# A nanobody against a PapB/FocB family regulator

An aspartate sits in a short loop between two helices of the target, with its negative charge just two positions from a positive arginine. The target is a PapB/FocB family fimbrial expression transcriptional regulator from Shewanella sp. Actino-trap-3, possibly just one domain of it.

Target sequence: MNYLIQGGEPAERLQLLLQLTRIDSVEVIEALRSHYIYGLSKGNAAAVNCIEKSNLTRAIQRINEVAEVIEKVKALDWNKFGYKFEPREVA

Starting nanobody: QVQLVESGGGLVQAGGSLRLSCAASGIRLSVYNLAWYRQDPGKQRALVARIEVLGDTTYDDSVKGRFTISRDNAKNTVHLQMNSLKPEDTAVYYCNAEKPLRDLEYWGQGTQVTVSS

A model of the two together, with the target as the first chain:
Amino acid sequence: MNYLIQGGEPAERLQLLLQLTRIDSVEVIEALRSHYIYGLSKGNAAAVNCIEKSNLTRAIQRINEVAEVIEKVKALDWNKFGYKFEPREVA
Amino acid sequence: QVQLVESGGGLVQAGGSLRLSCAASGIRLSVYNLAWYRQDPGKQRALVARIEVLGDTTYDDSVKGRFTISRDNAKNTVHLQMNSLKPEDTAVYYCNAEKPLRDLEYWGQGTQVTVSS
């Protein structure tokens, strides 16, 4: 499943998704930015950041796993609330 | 080998200003919630200010309107602008980076801020 768009991801969305992962490597994070924000192919994104393509592929799999759960939650919220969910203030 | 390094502390007269900086190596601060804590002798560290990944901020009531936390993801730094300083602001200040649901947290070694009357 592909829940992120090459070259089409807002930096803020990628940052939030990465906060929910254990991905910590500077080089892997920069490769993800190169691919999802700046639109480089997986191979080029890995090469310019000096990591193996397989490392980037594993990172892509991990971030898509997080994104999948988030999209399923959003789908449930759409069924209940429509376009916009307004979080309630909780004590 | 993750390292957070604070700078900008020191001695300042009451009513003055200081700007604390924290530079990170080994991690990208852009994917962490960032904070400044203070520690008084014999007490636990207390939150002074926090800034989330998307920029939302939280301040301790005693510093609202006087202190401003900011992040610079491009330079991999977080800052605390401290204005209208009071003697009670005297403490050791610590930089903190956290992914709250992933059990990842880093601390700096602290920088002393001393505000004289």
């Amino acid at each position: 499943m592909n829940y992120l768009i090459q070259g089409g991801e807002p930096a803020e969305r990628l940052q939030l998704l990465l906060q929910l992962t254990r991905i910590d490597s500077v080089e892997v994070i920069e490769a993800l930015r190169s691919h999802y924000i700046y639109g480089l192919s997986k191979g080029n994104a890995a090469a310019v950041n000096c990591i193996e393509k397989s490392n980037l592929t594993r990172a892509i799999q991990r971030i898509n796993e997080v994104a999948e759960v988030i999209e399923k939650v959003k789908a449930l919220d759409w069924n209940k609330f429509g376009y916009k969910f307004e979080p309630r203030e909780v004590a | 080998q993750v390292q957070l390094v604070e700078s900008g502390g020191g001695l300042v007269q009451a009513g003055g200003s200081l700007r604390l900086s924290c530079a990170a190596s080994g991690i990208r601060l852009s994917v962490y919630n960032l904070a400044w804590y203070r520690q008084d002798p014999g007490k636990q560290r207390a939150l002074v200010a926090r800034i989330e990944v998307l920029g939302d901020t939280t301040y301790d009531d005693s510093v609202k309107g006087r202190f401003t936390i900011s992040r610079d993801n491009a330079k991999n730094t977080v800052h605390l602008q401290m204005n209208s300083l009071k003697p009670e602001d005297t403490a050791v200040y610590y930089c903190n980076a956290e992914k709250p649901l992933r059990d990842l947290e880093y601390w700096g070694q602290g920088t002393q801020v001393t505000v004289s009357s």

Both chains are numbered sequentially, without an antibody numbering scheme. Every structure here, like every gain, loss or tie, is computed rather than measured. Each trial mutates the template, meaning the best nanobody so far, and is compared with it.

## CDR1 along the target's helix and loop

Is the N33S variant a poorer binder than the template? No, it is predicted to be about equivalent. The binder's N33 hydrogen-bonds to the target's Q19, which the shorter serine only grazes. That bond appears dispensable, but the template keeps N33.

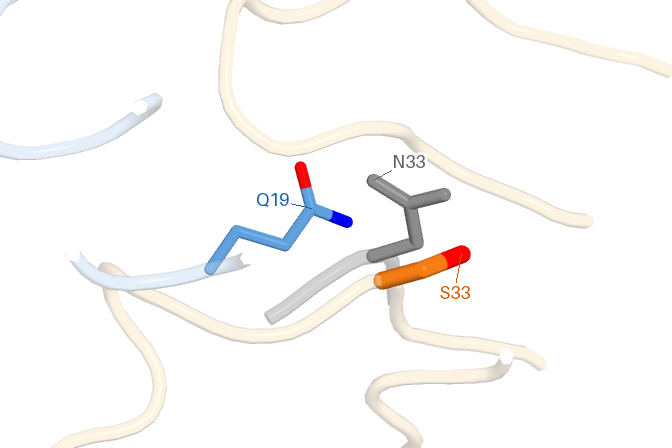
N33S beside the target's Q19, with the old side chain gray, the new one orange and target residues blue. Here and below, any dashes link polar atoms that lie close in one sampled model; the text counts only contacts that most of the models share.

Is V31L bad news for binding? Yes, predicted binding suffers badly. The binder's V31 rests against the target's Q15 and L18, and with leucine the complex cannot be modelled reliably. The space may be too tight for a longer side chain.

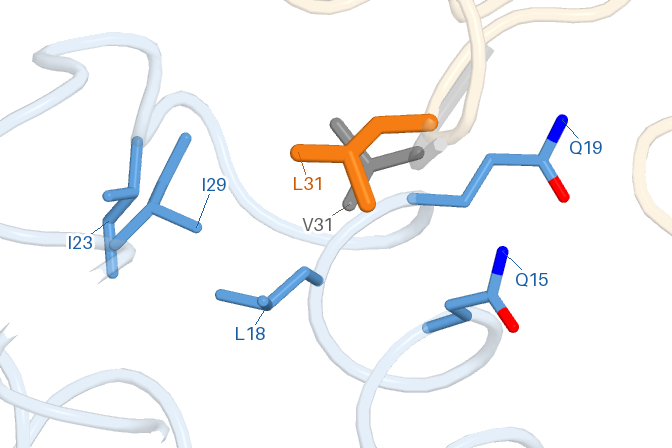
V31L among the target's Q15, L18, Q19, I23 and I29.

Is Y32F a favourable change? Yes, the prediction is favourable, and it enters the template. Removing the hydroxyl trades a hydrogen bond to the loop aspartate, the target's D24, for packing against it. The binder's R28 gains a backbone-to-backbone hydrogen bond with D24, its L104 meets D24, and its V31 reaches the target's I29. The bare ring may let CDR1 settle more closely.

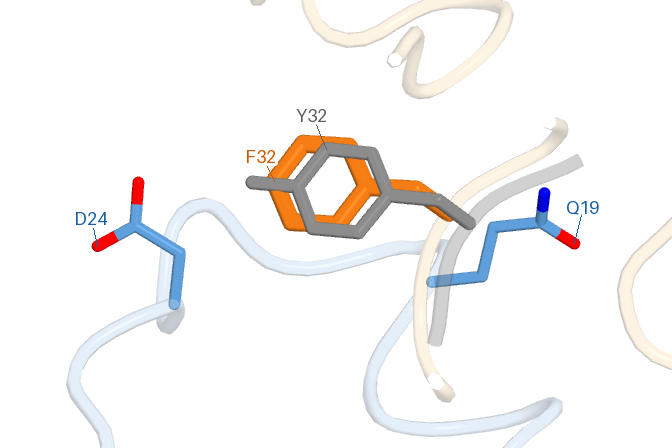
Y32F near the target's Q19 and D24.

## CDR3 and the edge of CDR1

Suppose R102V+L104R is swapped in: is that an upgrade? Yes, a predicted upgrade, and both mutations are carried forward. Valine at 102 keeps the arginine's packing on the target's L20, T21 and R22, and its backbone hydrogen bond to R22. The new R104 forms a salt bridge with the target's D24, although it lies near the like charge of R22.

The binder's K99 also gains a salt bridge to D24, while its S30 and L101 meet the target's Q15 and L20. Moving positive charge toward the aspartate plausibly helps, but neither mutation can be credited alone.

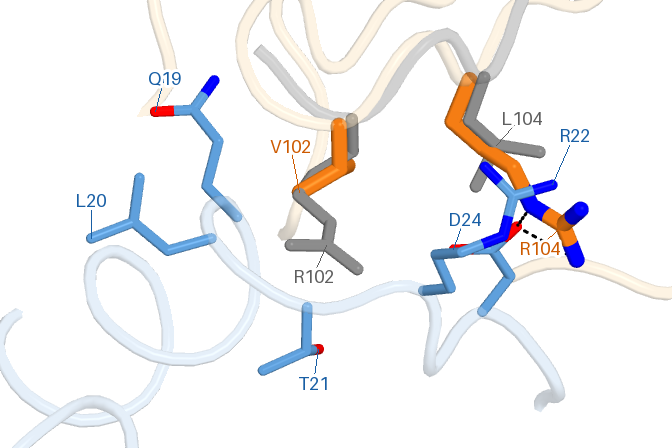
R102V+L104R beside the target's L20, T21, R22 and D24.

In which direction does G26R push binding? Upward, by prediction, so R26 joins the template. The glycine only brushes the target's D24, S25 and V26, whereas the arginine makes a backbone-to-backbone hydrogen bond with V26. The binder's R28 also gains packing on the target's V26 and E30. Since the new bond uses the backbone, the benefit may come from replacing a very flexible residue.

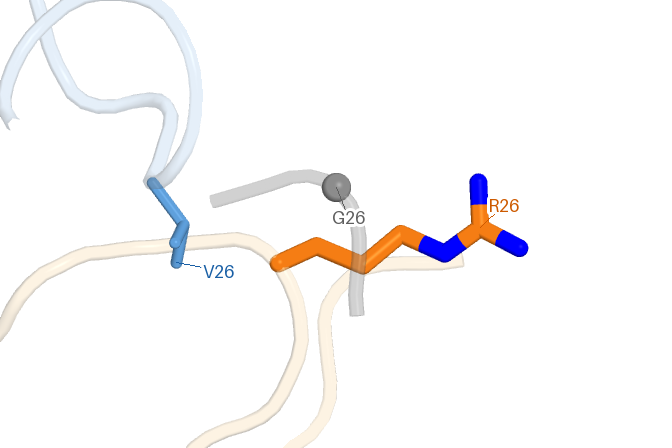
G26R next to the target's V26.

Is the V102G variant a poorer binder? Yes, it is modelled as poorer. Valine covers the target's L20, T21 and R22, while glycine holds no lasting contact, and the binder's K99 loses its salt bridge to D24. A side chain here probably helps seat CDR3.

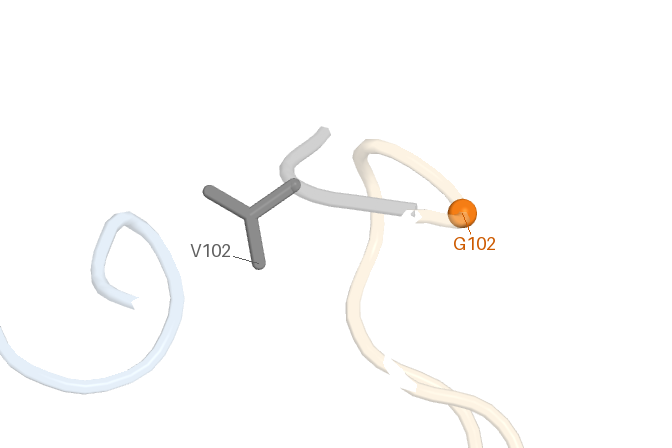
V102G, with the old binder laid onto the new pose and no target residue close enough to draw.

Is V102L bad news, then? No, the computed effect is neutral, and valine stays. Leucine still lies against the target's L20 and T21, though it gives up R22, and the binder's R28 loses its packing on E30. Covering L20 and T21 may be enough.

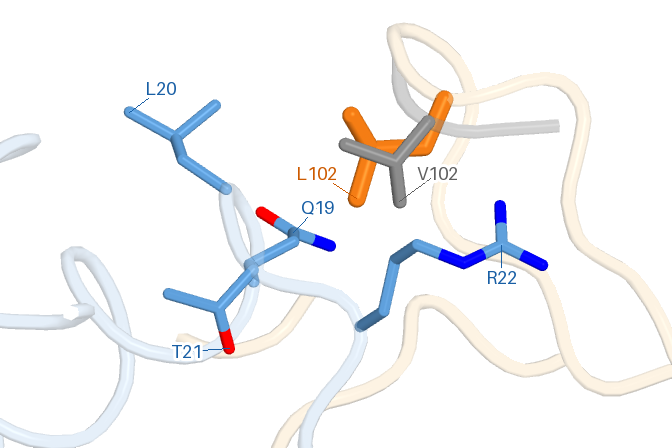
V102L beside the target's L20, T21 and R22.

## The middle of CDR1

Is the reversion F32Y favourable in this template? No, it is predicted to be strongly unfavourable. The hydrogen bond to the target's D24 returns in place of ring packing, and the binder's R28 loses its packing on E30. An added hydrogen bond need not help, perhaps because both partners must shed water to form it.

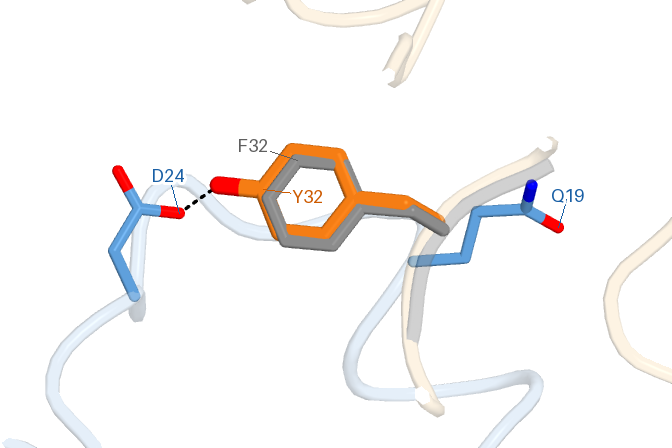
F32Y near the target's Q19 and D24.

Would S30N+V31T be an upgrade? No, a predicted downgrade. Where serine skims the target's Q15, asparagine packs against it and adds a backbone hydrogen bond. Threonine keeps valine's contact with the target's L18 but loses I29. The binder's D103 gains a backbone hydrogen bond to R22, while its K99 loses the D24 salt bridge. A hydroxyl may suit the greasy L18 and I29 patch poorly, though the pair cannot be separated.

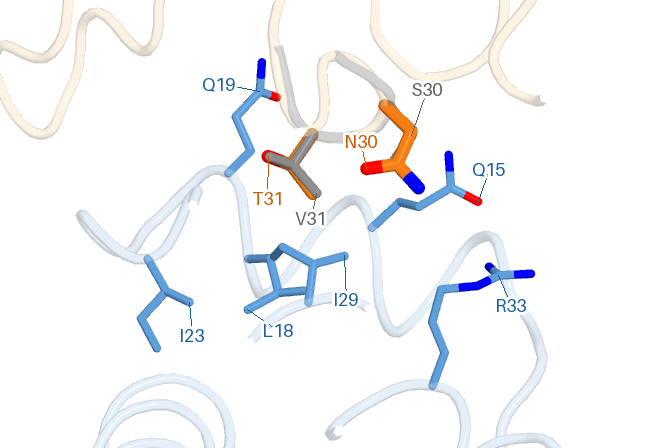
S30N+V31T among the target's Q15, L18, Q19 and I29.

Which way does R28S push binding? Neither way: the prediction stays about level, and R28 remains. Serine keeps the backbone bond to the target's D24 and the packing on V26, but loses I29 and E30, salt bridge included. The binder's S30 gains a backbone hydrogen bond to Q15. The salt bridge seems to contribute little, or its loss is offset.

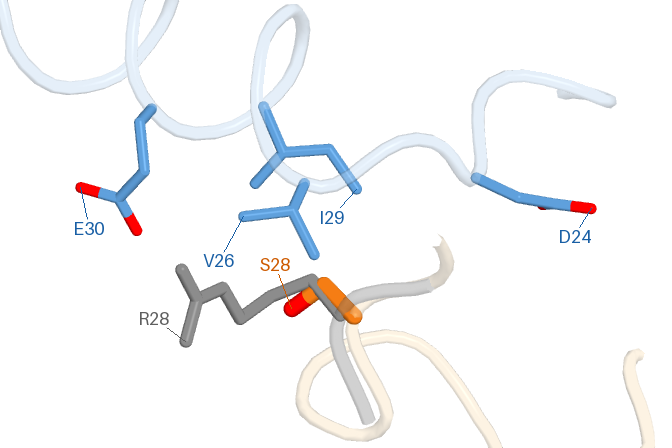
R28S near the target's D24, V26, I29 and E30.

## Around the target's loop backbone

Is the N33T+K99Y variant a poorer binder? Yes, far poorer in the prediction. Threonine preserves the hydrogen bond to the target's Q19. The binder's K99, however, donates hydrogen bonds to the backbone of the target's L18, T21 and I23 and pairs with D24. Tyrosine packs in that area but retains only the I23 bond.

Although the binder's V31 gains contacts with Q15 and Q19, its R26 and R28 lose their backbone bonds and its I27 leaves D24. The lysine's loss is the likelier cause, but this trial does not isolate it.

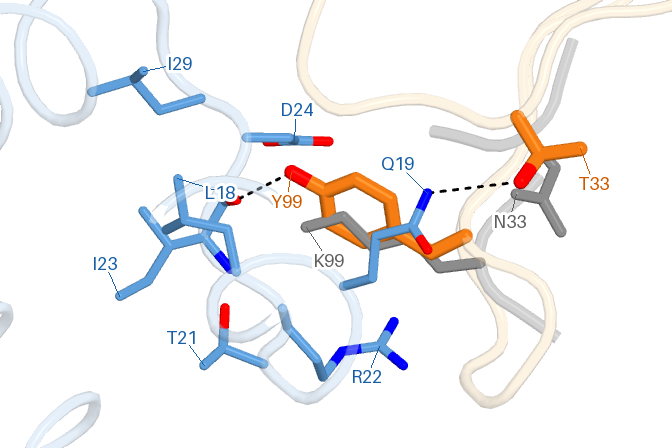
N33T+K99Y among the target's L18, Q19, T21, I23 and D24.

Is R26S bad news for binding? No, the predicted effect is neutral, and the template keeps R26. Serine makes the same backbone bond with the target's V26, although the binder's R28 loses its packing on E30. This fits the idea that the position benefits from replacing glycine and has little need of a charge.

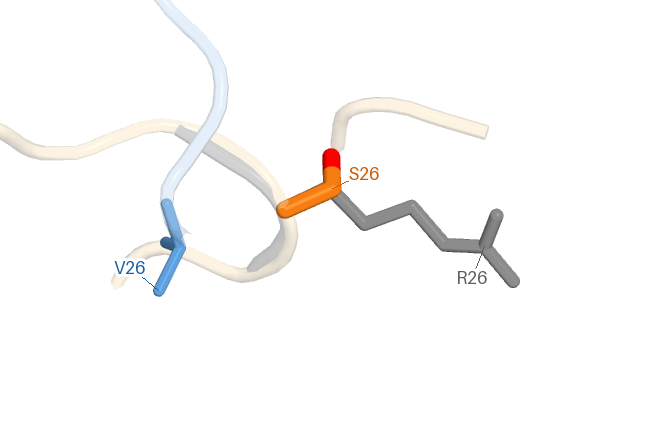
R26S next to the target's V26.

Is R28H a favourable change? Yes, it is computed to be favourable, and H28 goes into the template. Histidine keeps the backbone bond to the target's D24 and the packing on V26, I29 and E30, with a hydrogen bond to E30 replacing the salt bridge. The binder's S30 gains a backbone bond to Q15, as it does with R28S. The compact ring may allow that bond while preserving packing that serine gives up.

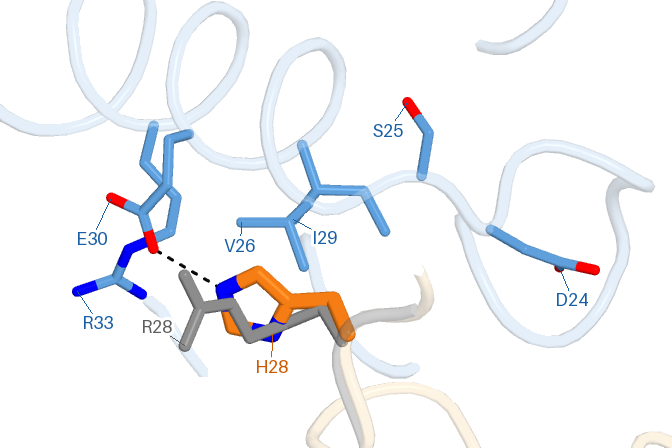
R28H against the target's D24, V26, I29 and E30.

## The CDRs around the target's Q15 and Q19

Suppose V53W+V102P is swapped in: is that an upgrade? No, a large predicted downgrade. In CDR2, tryptophan keeps valine's packing on the target's Q15 and Q19, adds L16 and hydrogen-bonds to Q19. Proline at 102 touches only the target's R22 and loses the backbone bond to it.

Elsewhere, the binder's V31 moves from L18 to D24, its N33 loses Q19, its L54 loses E12, and its K99 gains a bond to Q19's backbone. Either the bulky ring or the rigid proline could be shifting the fit.

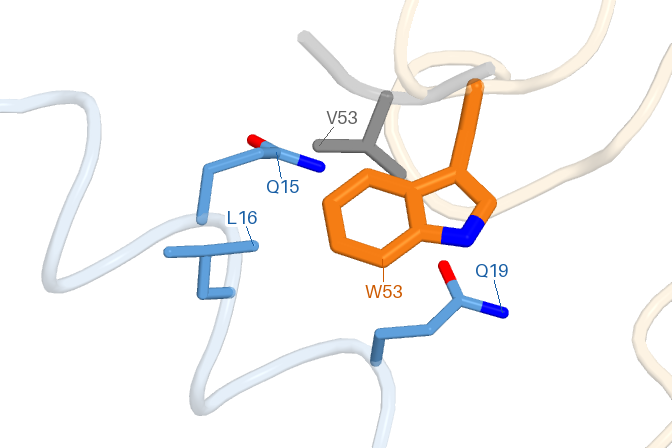
V53W beside the target's Q15, L16 and Q19.

In which direction does K99Y alone push binding? Sharply downward in the prediction, with no reliable model of the complex. Lysine's slim chain and charged tip suit the backbone carbonyls of the target's L18, T21 and I23, along with nearby D24. A neutral ring apparently cannot substitute, which could explain the result for N33T+K99Y as well.

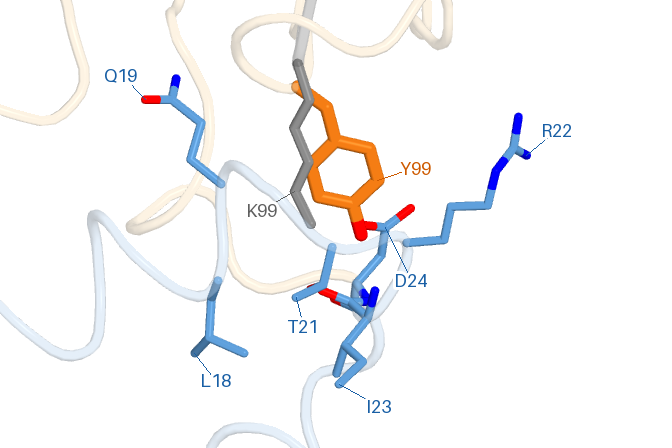
K99Y, laid onto the earlier design's pose, among the target's L18, Q19, T21, I23 and D24.

With H28 in place, is the F32Y variant a poorer binder? Yes, it is again predicted to be poorer, though less severely. Packing on the target's D24 once more becomes a hydrogen bond, so the preference for phenylalanine holds across these templates.

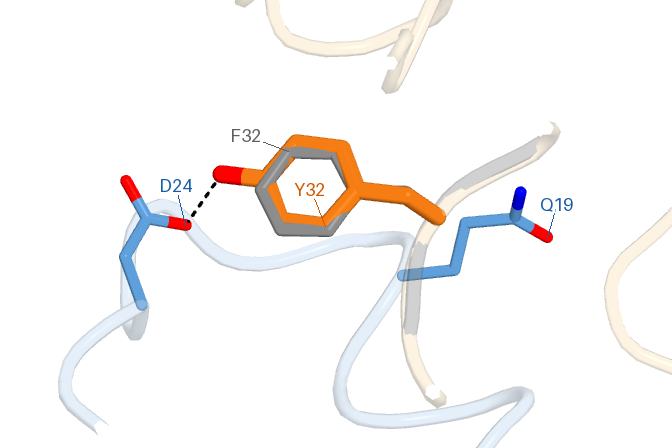
F32Y beside the target's Q19 and D24.

Is S30Y bad news? Yes, predicted binding suffers. Tyrosine keeps serine's backbone bond to the target's Q15, packs on Q15, I29 and R33, and hydrogen-bonds to R33 and the backbone of A11. The binder's V53 also gains a backbone bond to Q15. These added contacts do not explain the decline.

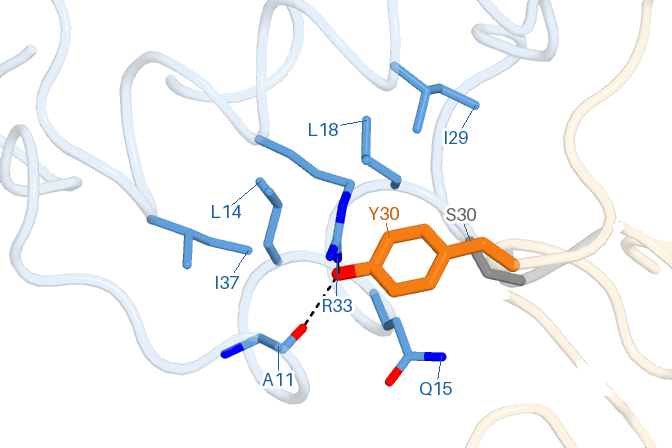
S30Y among the target's A11, Q15, I29 and R33.

## The whole interface

The best design carries G26R+R28H+Y32F+R102V+L104R. It is predicted to bind far better than the starting nanobody, with a confidently modelled interface.

Final nanobody: QVQLVESGGGLVQAGGSLRLSCAASRIHLSVFNLAWYRQDPGKQRALVARIEVLGDTTYDDSVKGRFTISRDNAKNTVHLQMNSLKPEDTAVYYCNAEKPLVDREYWGQGTQVTVSS

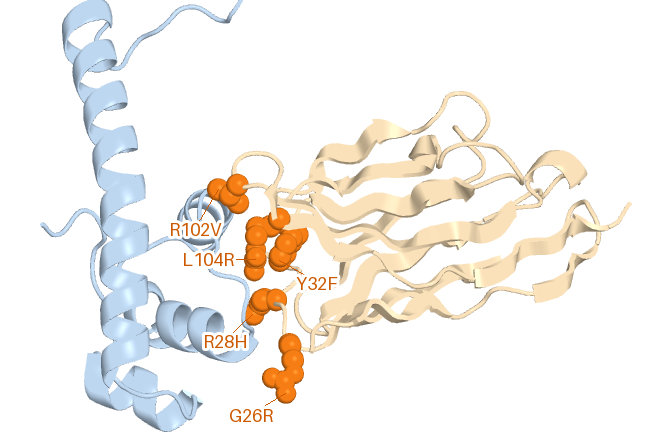
The final complex, with the target pale blue, the binder pale orange and the side chains that differ from the start as orange spheres.

The predictions favor a binder that grips the target's loop around D24. The binder's K99 bonds to the backbone there and shares D24 with R104 and Y106, while phenylalanine at 32 packs against it. Position 102 does well with valine or leucine over the target's L20 and T21.

Along CDR1, they favor valine at 31 against the target's L18 and I29, and histidine at 28 across V26, I29 and E30. Backbone bonds from binder positions 26, 28 and 30 complete this edge, with arginine or serine serving at 26 and serine at 30. Position 33 accepts asparagine or serine.

The changes to avoid, by these predictions, are tyrosine at 30, 32 or 99, leucine at 31, glycine at 26 or 102, and the pairs S30N+V31T and V53W+V102P.